Designing a minibinder for a plant ubiquitin-like domain

How does a small protein grip a surface where hydrophobic side chains lie among lysines and an arginine? It has to cover the greasy patches without stranding charges away from water. That is the problem posed by our target, a ubiquitin-like domain-containing protein from Mesangiospermae.

The target sequence: MATTTTATGSSSSDQTTENASSSLTEEELTLTVKWSGKEYTVRVCGDDSVGELKRRICELTNVLPKRQKLLYPKVGPKLSDESLLLSAIPLKSSLKMTMVG

Our starting binder, 93 residues long: SSEAEIRAGRDYFRSFLDYVIKKTLERARAAGVSVDVDLLRRERDWSVRLALRALRKYANDDEALRRAVLGIADNFINFADRQLSDAIRAALN

Predicted complex (target, then binder):
Amino acid sequence: MATTTTATGSSSSDQTTENASSSLTEEELTLTVKWSGKEYTVRVCGDDSVGELKRRICELTNVLPKRQKLLYPKVGPKLSDESLLLSAIPLKSSLKMTMVG
Amino acid sequence: SSEAEIRAGRDYFRSFLDYVIKKTLERARAAGVSVDVDLLRRERDWSVRLALRALRKYANDDEALRRAVLGIADNFINFADRQLSDAIRAALN
């Protein structure tokens, strides 16, 4: 009975290789960030943190994550918490936000 | 949206514009010029009033809210940029 070498959904600690989240947390989001009169397309997944979002913005803009201030109505304060996962924020793909930094 | 959510949105928007003012003052200092801080704060307060109206008017229309609030922010950013560029130009005379 070799069994279940598929680790998906298994609660055994020995089968952590397929502890990937649901498809929602792996779904790619494409965000648009306006900064200094230009728009940047940033790709993230729901299991990325806000900190990871800011690091990817930094790769495109050279603005350090700690200097980034992001505005997206109704979710802006949550974008200040760099440990928060993007899946916990009601962002929609292709939505626009404004950055100062 | 509750009144608490609307006030939180207004307060966050104000803090966003305060950060724009902070960056503008940093750039003015780096350029060796001064900008009128009271003018920036008055325009900020006007912009916050406009954002509050949008938060109430479009409480149930996220796309209209986004367009209005981001437009108000963009206008303030452009206003601050003009104050800085005018100060730099004046200092060259």

All structures and outcomes here are computed by a structural model, so they are plausible predictions, untested by experiment. Mutations are always in the binder, and each candidate is built on and compared with the baseline, the best design so far.

Q: Does the Leu70Phe, Ala90Glu candidate bind less well than the starting design?

A: Yes, far less well in the prediction. Binder Leu70, on helix 3, originally rests against target Leu71 and Pro73, while Ala90 makes no lasting contact. The candidate cannot be placed reliably, so contacts offer no explanation.

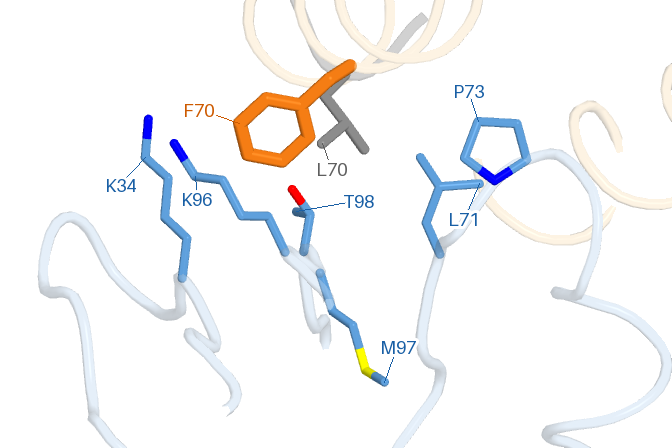
Leu70Phe is shown with the old side chain gray, the new one orange, and target residues, including Leu71 and Pro73, blue. In every panel, a dashed line is a polar contact in that particular model; the description keeps to bonds found in a majority of the models.

Q: Do Lys23Asp, Arg27Lys and Leu70Phe make a weaker binder?

A: Yes, it is predicted to be weaker. Phe70 adds contact with target Lys96 and Met97, and position 27 stays off the interface. On helix 1, however, the short Asp23 loses target Val100 and only grazes Gly101, which may be costly.

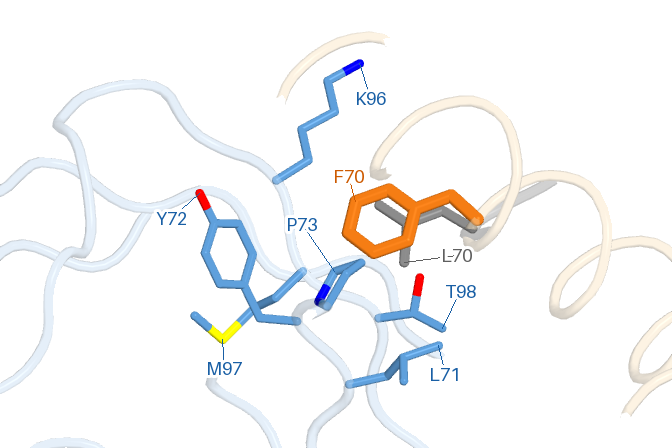
Leu70Phe appears with target Leu71, Pro73, Lys96 and Met97.

Q: Is binding gained or reduced with Asp74Glu and Asn93Gln?

A: Predicted binding is reduced. Asp74 forms a salt bridge with target Lys34, whereas the longer Glu74 merely leans on it. Position 93 lies outside the interface, so the charge pair's geometry probably matters.

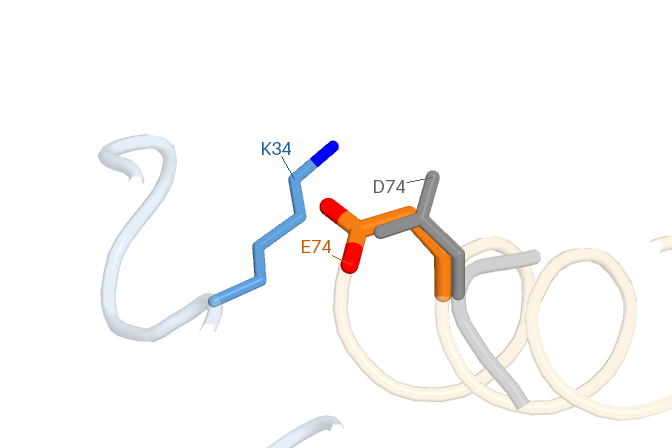
Asp74Glu is drawn beside target Lys34.

Q: Does the Tyr12His, Phe13Tyr, Glu26Tyr candidate retain less affinity than the baseline?

A: Yes, far less computed affinity, with no dependable placement. In the baseline, Tyr12 hydrogen-bonds to the backbone of target Leu70 and Gly76, Phe13 touches target Leu71, and Glu26 pairs with target Arg67. Disturbing any of these could be responsible.

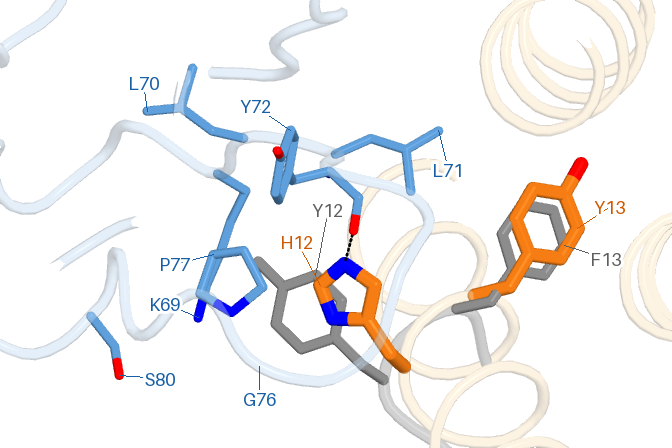
Tyr12His and Phe13Tyr appear with target Leu70, Leu71, Gly76 and Pro77.

Q: Do Glu63Gln, Leu70Lys and Asp74Gln give better affinity?

A: No, predicted affinity is much poorer, and the bound arrangement is uncertain. Glu63 only brushes target Leu95. Likelier causes are putting a charge beside hydrophobic target Leu71 and neutralizing the partner of target Lys34.

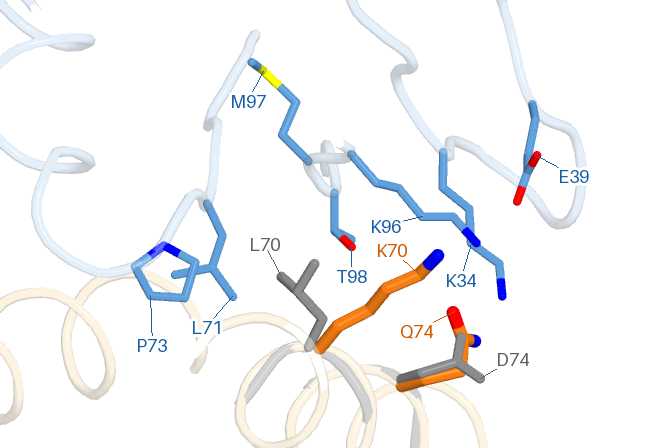
Leu70Lys and Asp74Gln are overlaid on the baseline pose, with target Lys34, Leu71 and Pro73.

Q: What do Arg66His and Val69Ile do to binding?

A: They enhance predicted binding, and both enter the baseline. Arg66 lies against target Tyr72; His66 also reaches target Pro73 and Leu95 and hydrogen-bonds to the backbone of Lys96. Ile69, one carbon larger than valine, keeps target Pro73 and adds Leu71. Helix 3 seems to fit more snugly, though we cannot divide the credit.

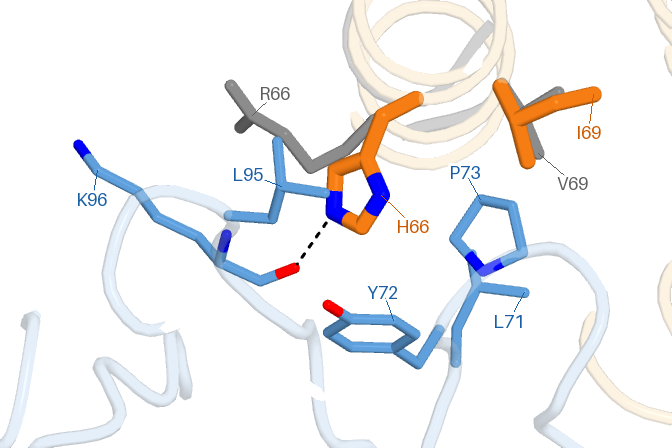
Arg66His and Val69Ile appear with target Leu71, Tyr72, Pro73, Leu95 and Lys96.

Q: Does the Tyr12Leu, Leu70Asn candidate bind less well than this new baseline?

A: Yes, it is modelled to bind far less well, without a convincing pose. Leucine cannot make the hydrogen bonds of a tyrosine hydroxyl, and polar Asn70 probably suits target Leu71 poorly.

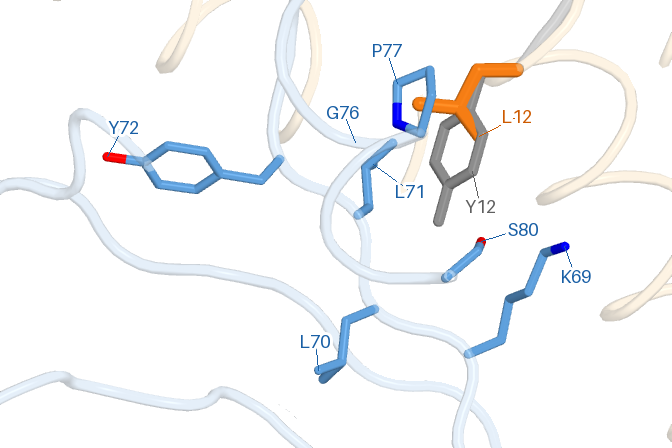
Tyr12Leu is drawn with target Leu70, Leu71, Gly76 and Pro77.

Q: Do His66Gln and Leu70Phe weaken the binder?

A: Yes, greatly, by prediction. Gln66 keeps the backbone bond to target Lys96 but leaves Tyr72. Phe70 spreads onto target Pro73, Met97 and Thr98, while helix 1 loses target Thr98 from Phe16, and target Val100 and Gly101 from Lys23. A local gain may come at another helix's expense.

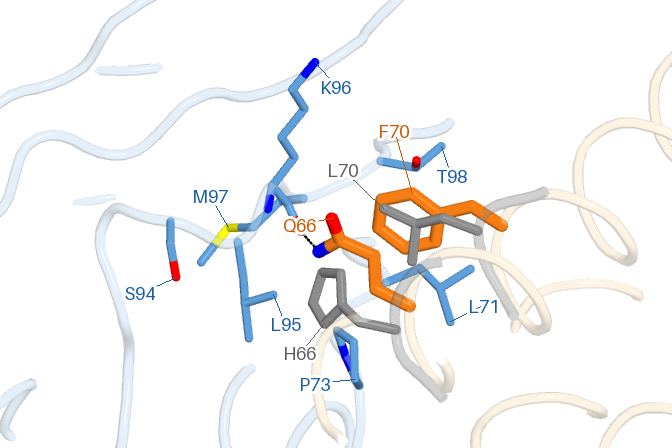
His66Gln and Leu70Phe appear with target Pro73, Leu95, Lys96 and Thr98.

Q: Is binding gained or reduced with Lys23Tyr, Leu39Val and Leu70Phe?

A: Neither; predicted binding is about the same, and the baseline stays. Tyr23 removes a positive charge near target Arg67 and hydrogen-bonds to the backbone of target Gly101. Phe70 trades target Leu71 for Lys34, binder Ile69 also loses that leucine, and position 39 stays clear. Gains and losses may cancel.

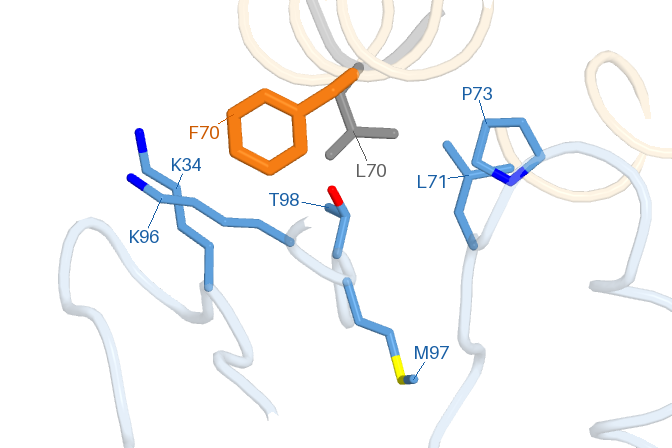
Leu70Phe is shown with target Lys34, Leu71 and Lys96.

Q: Does the Phe16Tyr, Lys23Arg, Leu70Val candidate retain less affinity?

A: Yes, much less is expected. Tyr16 loses target Thr98. Arg23 gives up target Val100 and Gly101 while remaining near the like-charged Arg67. The smaller Val70 leaves target Leu71 and Lys96 and scarcely reaches Thr98. Thinner packing at all three positions is a plausible cause.

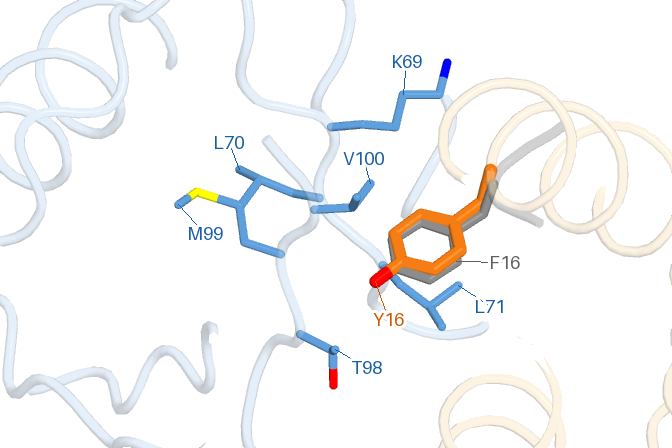
Phe16Tyr appears with target Lys69, Leu71, Thr98 and Val100.

Q: Do Tyr19Asp and Leu70Phe give better affinity than the baseline has?

A: No, computed affinity is about equal, so neither is kept. Asp19 exchanges tyrosine's backbone bond to target Arg67 for a salt bridge with target Lys69. Phe70 again swaps target Leu71 for Lys34, and binder Lys23 slips off target Val100, perhaps offsetting the new charge pair.

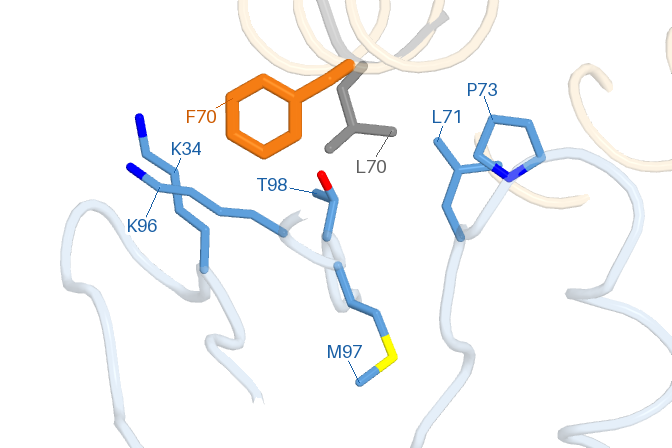
Leu70Phe is drawn with target Lys34, Leu71 and Lys96.

Q: What do Ser15Gly, Asp74Ser and Ile77Asn do to binding?

A: They severely impair predicted binding, leaving no trustworthy pose. They remove the side chains that hydrogen-bond to target Lys69 and pair with target Lys34, and put a polar group where Ile77 skims target Thr98 and Val100. Glycine may also loosen helix 1.

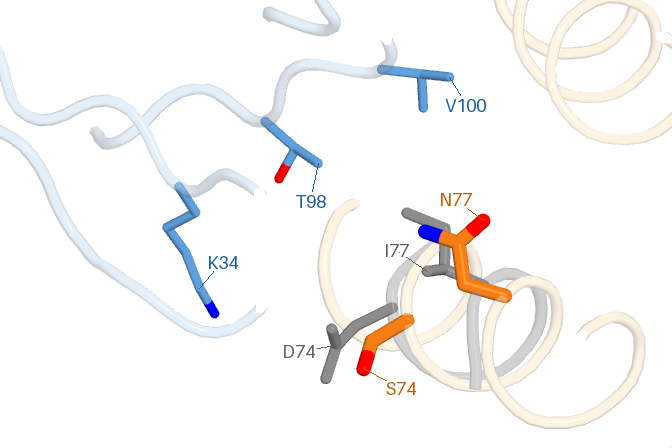
Asp74Ser and Ile77Asn appear with target Lys34, Thr98 and Val100.

Q: Does the Lys23Glu, Asp74Phe candidate bind less well?

A: Yes, far less well in the model. Glu23 gains a salt bridge with target Arg67 and a backbone bond to target Gly101, but Phe74 abandons target Lys34. Packing against target Thr98 and Lys96 also diminishes. These losses apparently outweigh the attractive charge reversal.

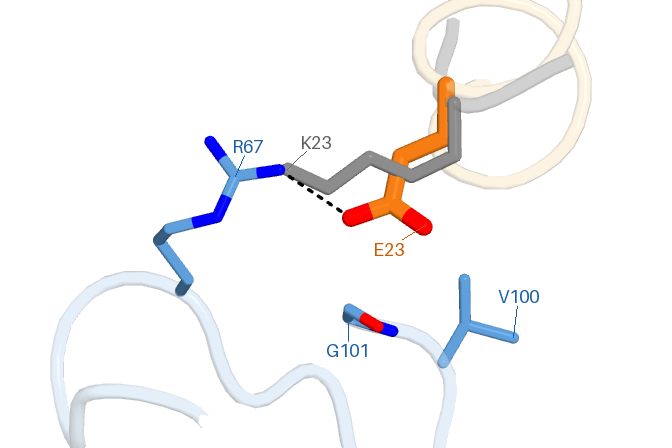
Lys23Glu is shown with target Arg67, Val100 and Gly101.

Q: Do Tyr12Leu, Glu63Leu and Asp74Glu make a weaker binder?

A: Yes, a far weaker one is predicted, with no settled placement. Glu63 is peripheral, so suspicion falls on losing Tyr12's bonds to the target backbone and lengthening the acid that meets target Lys34.

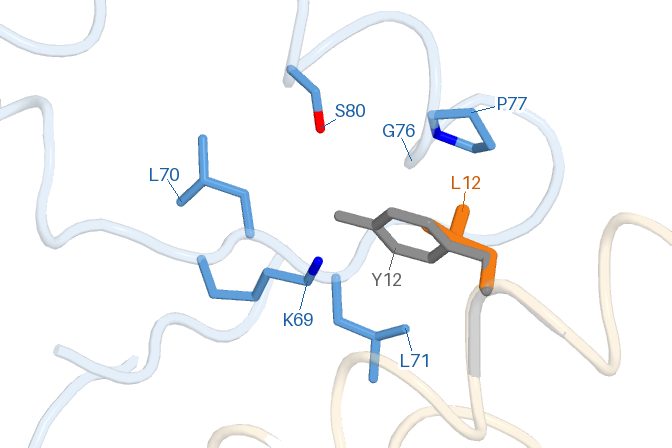
Tyr12Leu is overlaid on the baseline pose, with target Leu70, Leu71, Gly76 and Pro77.

Q: Is binding gained or reduced with Ala8Glu, Tyr19Asp and Lys23Tyr?

A: Gained, by a large predicted margin, and all three join the baseline. Glu8 reaches target Pro77, where alanine has no steady contact. Asp19 pairs with target Lys69. Tyr23 replaces a positive charge near target Arg67, keeps target Val100 and Gly101 covered, and takes over the bond from binder Tyr19 to that arginine's backbone. Asp19 and Tyr23 each only break even in earlier candidates containing Phe70. They may complement each other, although Glu8 or retaining binder Leu70 could also explain the gain.

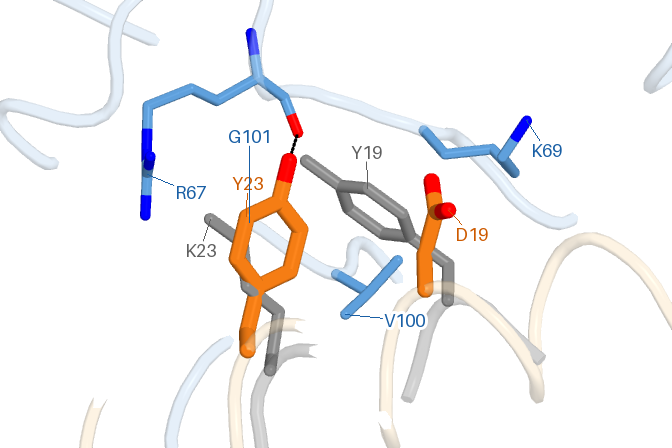
Tyr19Asp and Lys23Tyr appear with target Arg67, Lys69, Val100 and Gly101.

Q: Does the Asp19Trp, Ile69Tyr candidate retain less affinity than the updated baseline?

A: Yes, its predicted affinity falls sharply. Trp19 still touches target Lys69 but loses the salt bridge and target Val100. Tyr69 keeps target Pro73 but loses Leu71. Binder Tyr12's contacts shift too, suggesting that the added bulk disturbs the wider fit.

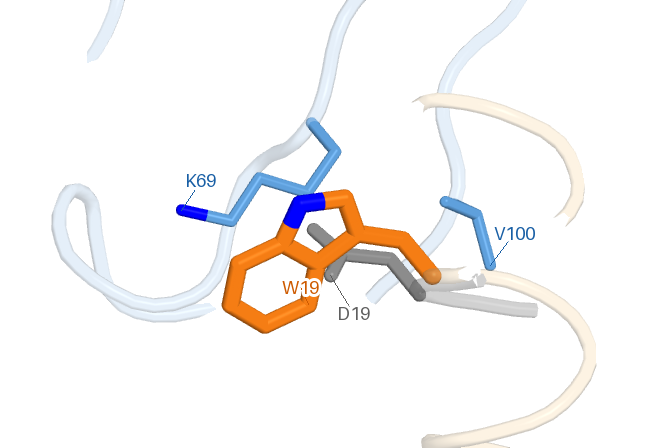
Asp19Trp is drawn with target Lys69 and Val100.

Q: Do Phe16His, Asp19Glu and Glu26Gln give better affinity?

A: No, computed affinity is far poorer, and no reliable complex emerges. Phe16 spans target Lys69 to Leu71 and Thr98 to Val100, a patch that probably suits polar histidine less. The acids pairing with target Lys69 and Arg67 change too, so the causes cannot be separated.

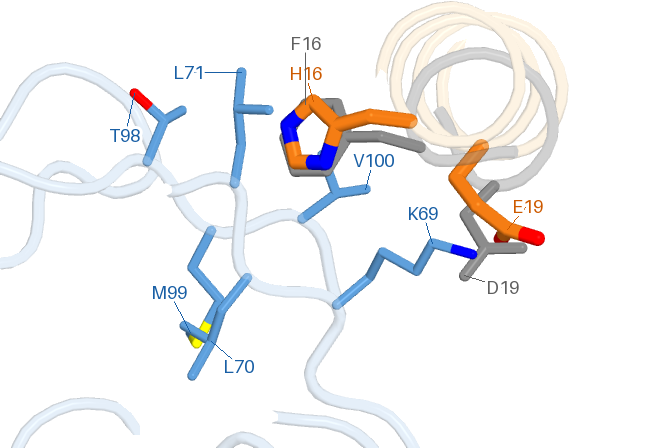
Phe16His and Asp19Glu appear with target Lys69, Leu71, Thr98 and Val100.

The best design overall carries Ala8Glu, Tyr19Asp, Lys23Tyr, Arg66His and Val69Ile. It is predicted to bind far better than the start, through a confidently modelled interface.

Its sequence: SSEAEIREGRDYFRSFLDDVIKYTLERARAAGVSVDVDLLRRERDWSVRLALRALRKYANDDEALHRAILGIADNFINFADRQLSDAIRAALN

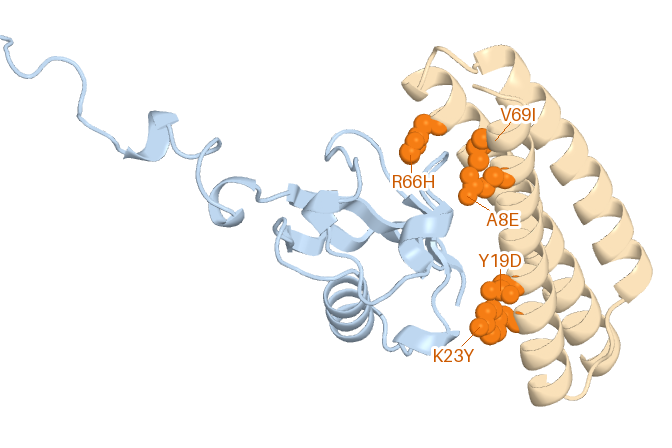
The final complex shows the target in pale blue, the binder in pale orange, and side chains differing from the start as orange spheres.

So what does this target want? The predictions favor hydrophobic cover over target Leu71, Pro73 and Val100, supplied by binder Phe13, Phe16, Val20, Leu65, Ile69 and Leu70. They also favor rings that both pack and hydrogen-bond to the target backbone, as binder Tyr12, Tyr23 and His66 do. Around these, they favor acids of suitable reach: binder Asp19, Glu26, Asp62 and Asp74 meet target Lys69, Arg67, Lys74 and Lys34, respectively.

Because every candidate combines mutations, the warnings are inferences. The predictions argue against replacing binder Tyr12, Phe16 or Asp74, against polar or smaller residues at binder position 70, and against large rings at 19 and 69 together. Phenylalanine at 70 appears in no improved candidate, even when it touches more of the target, so judge each new contact by what happens across the whole interface.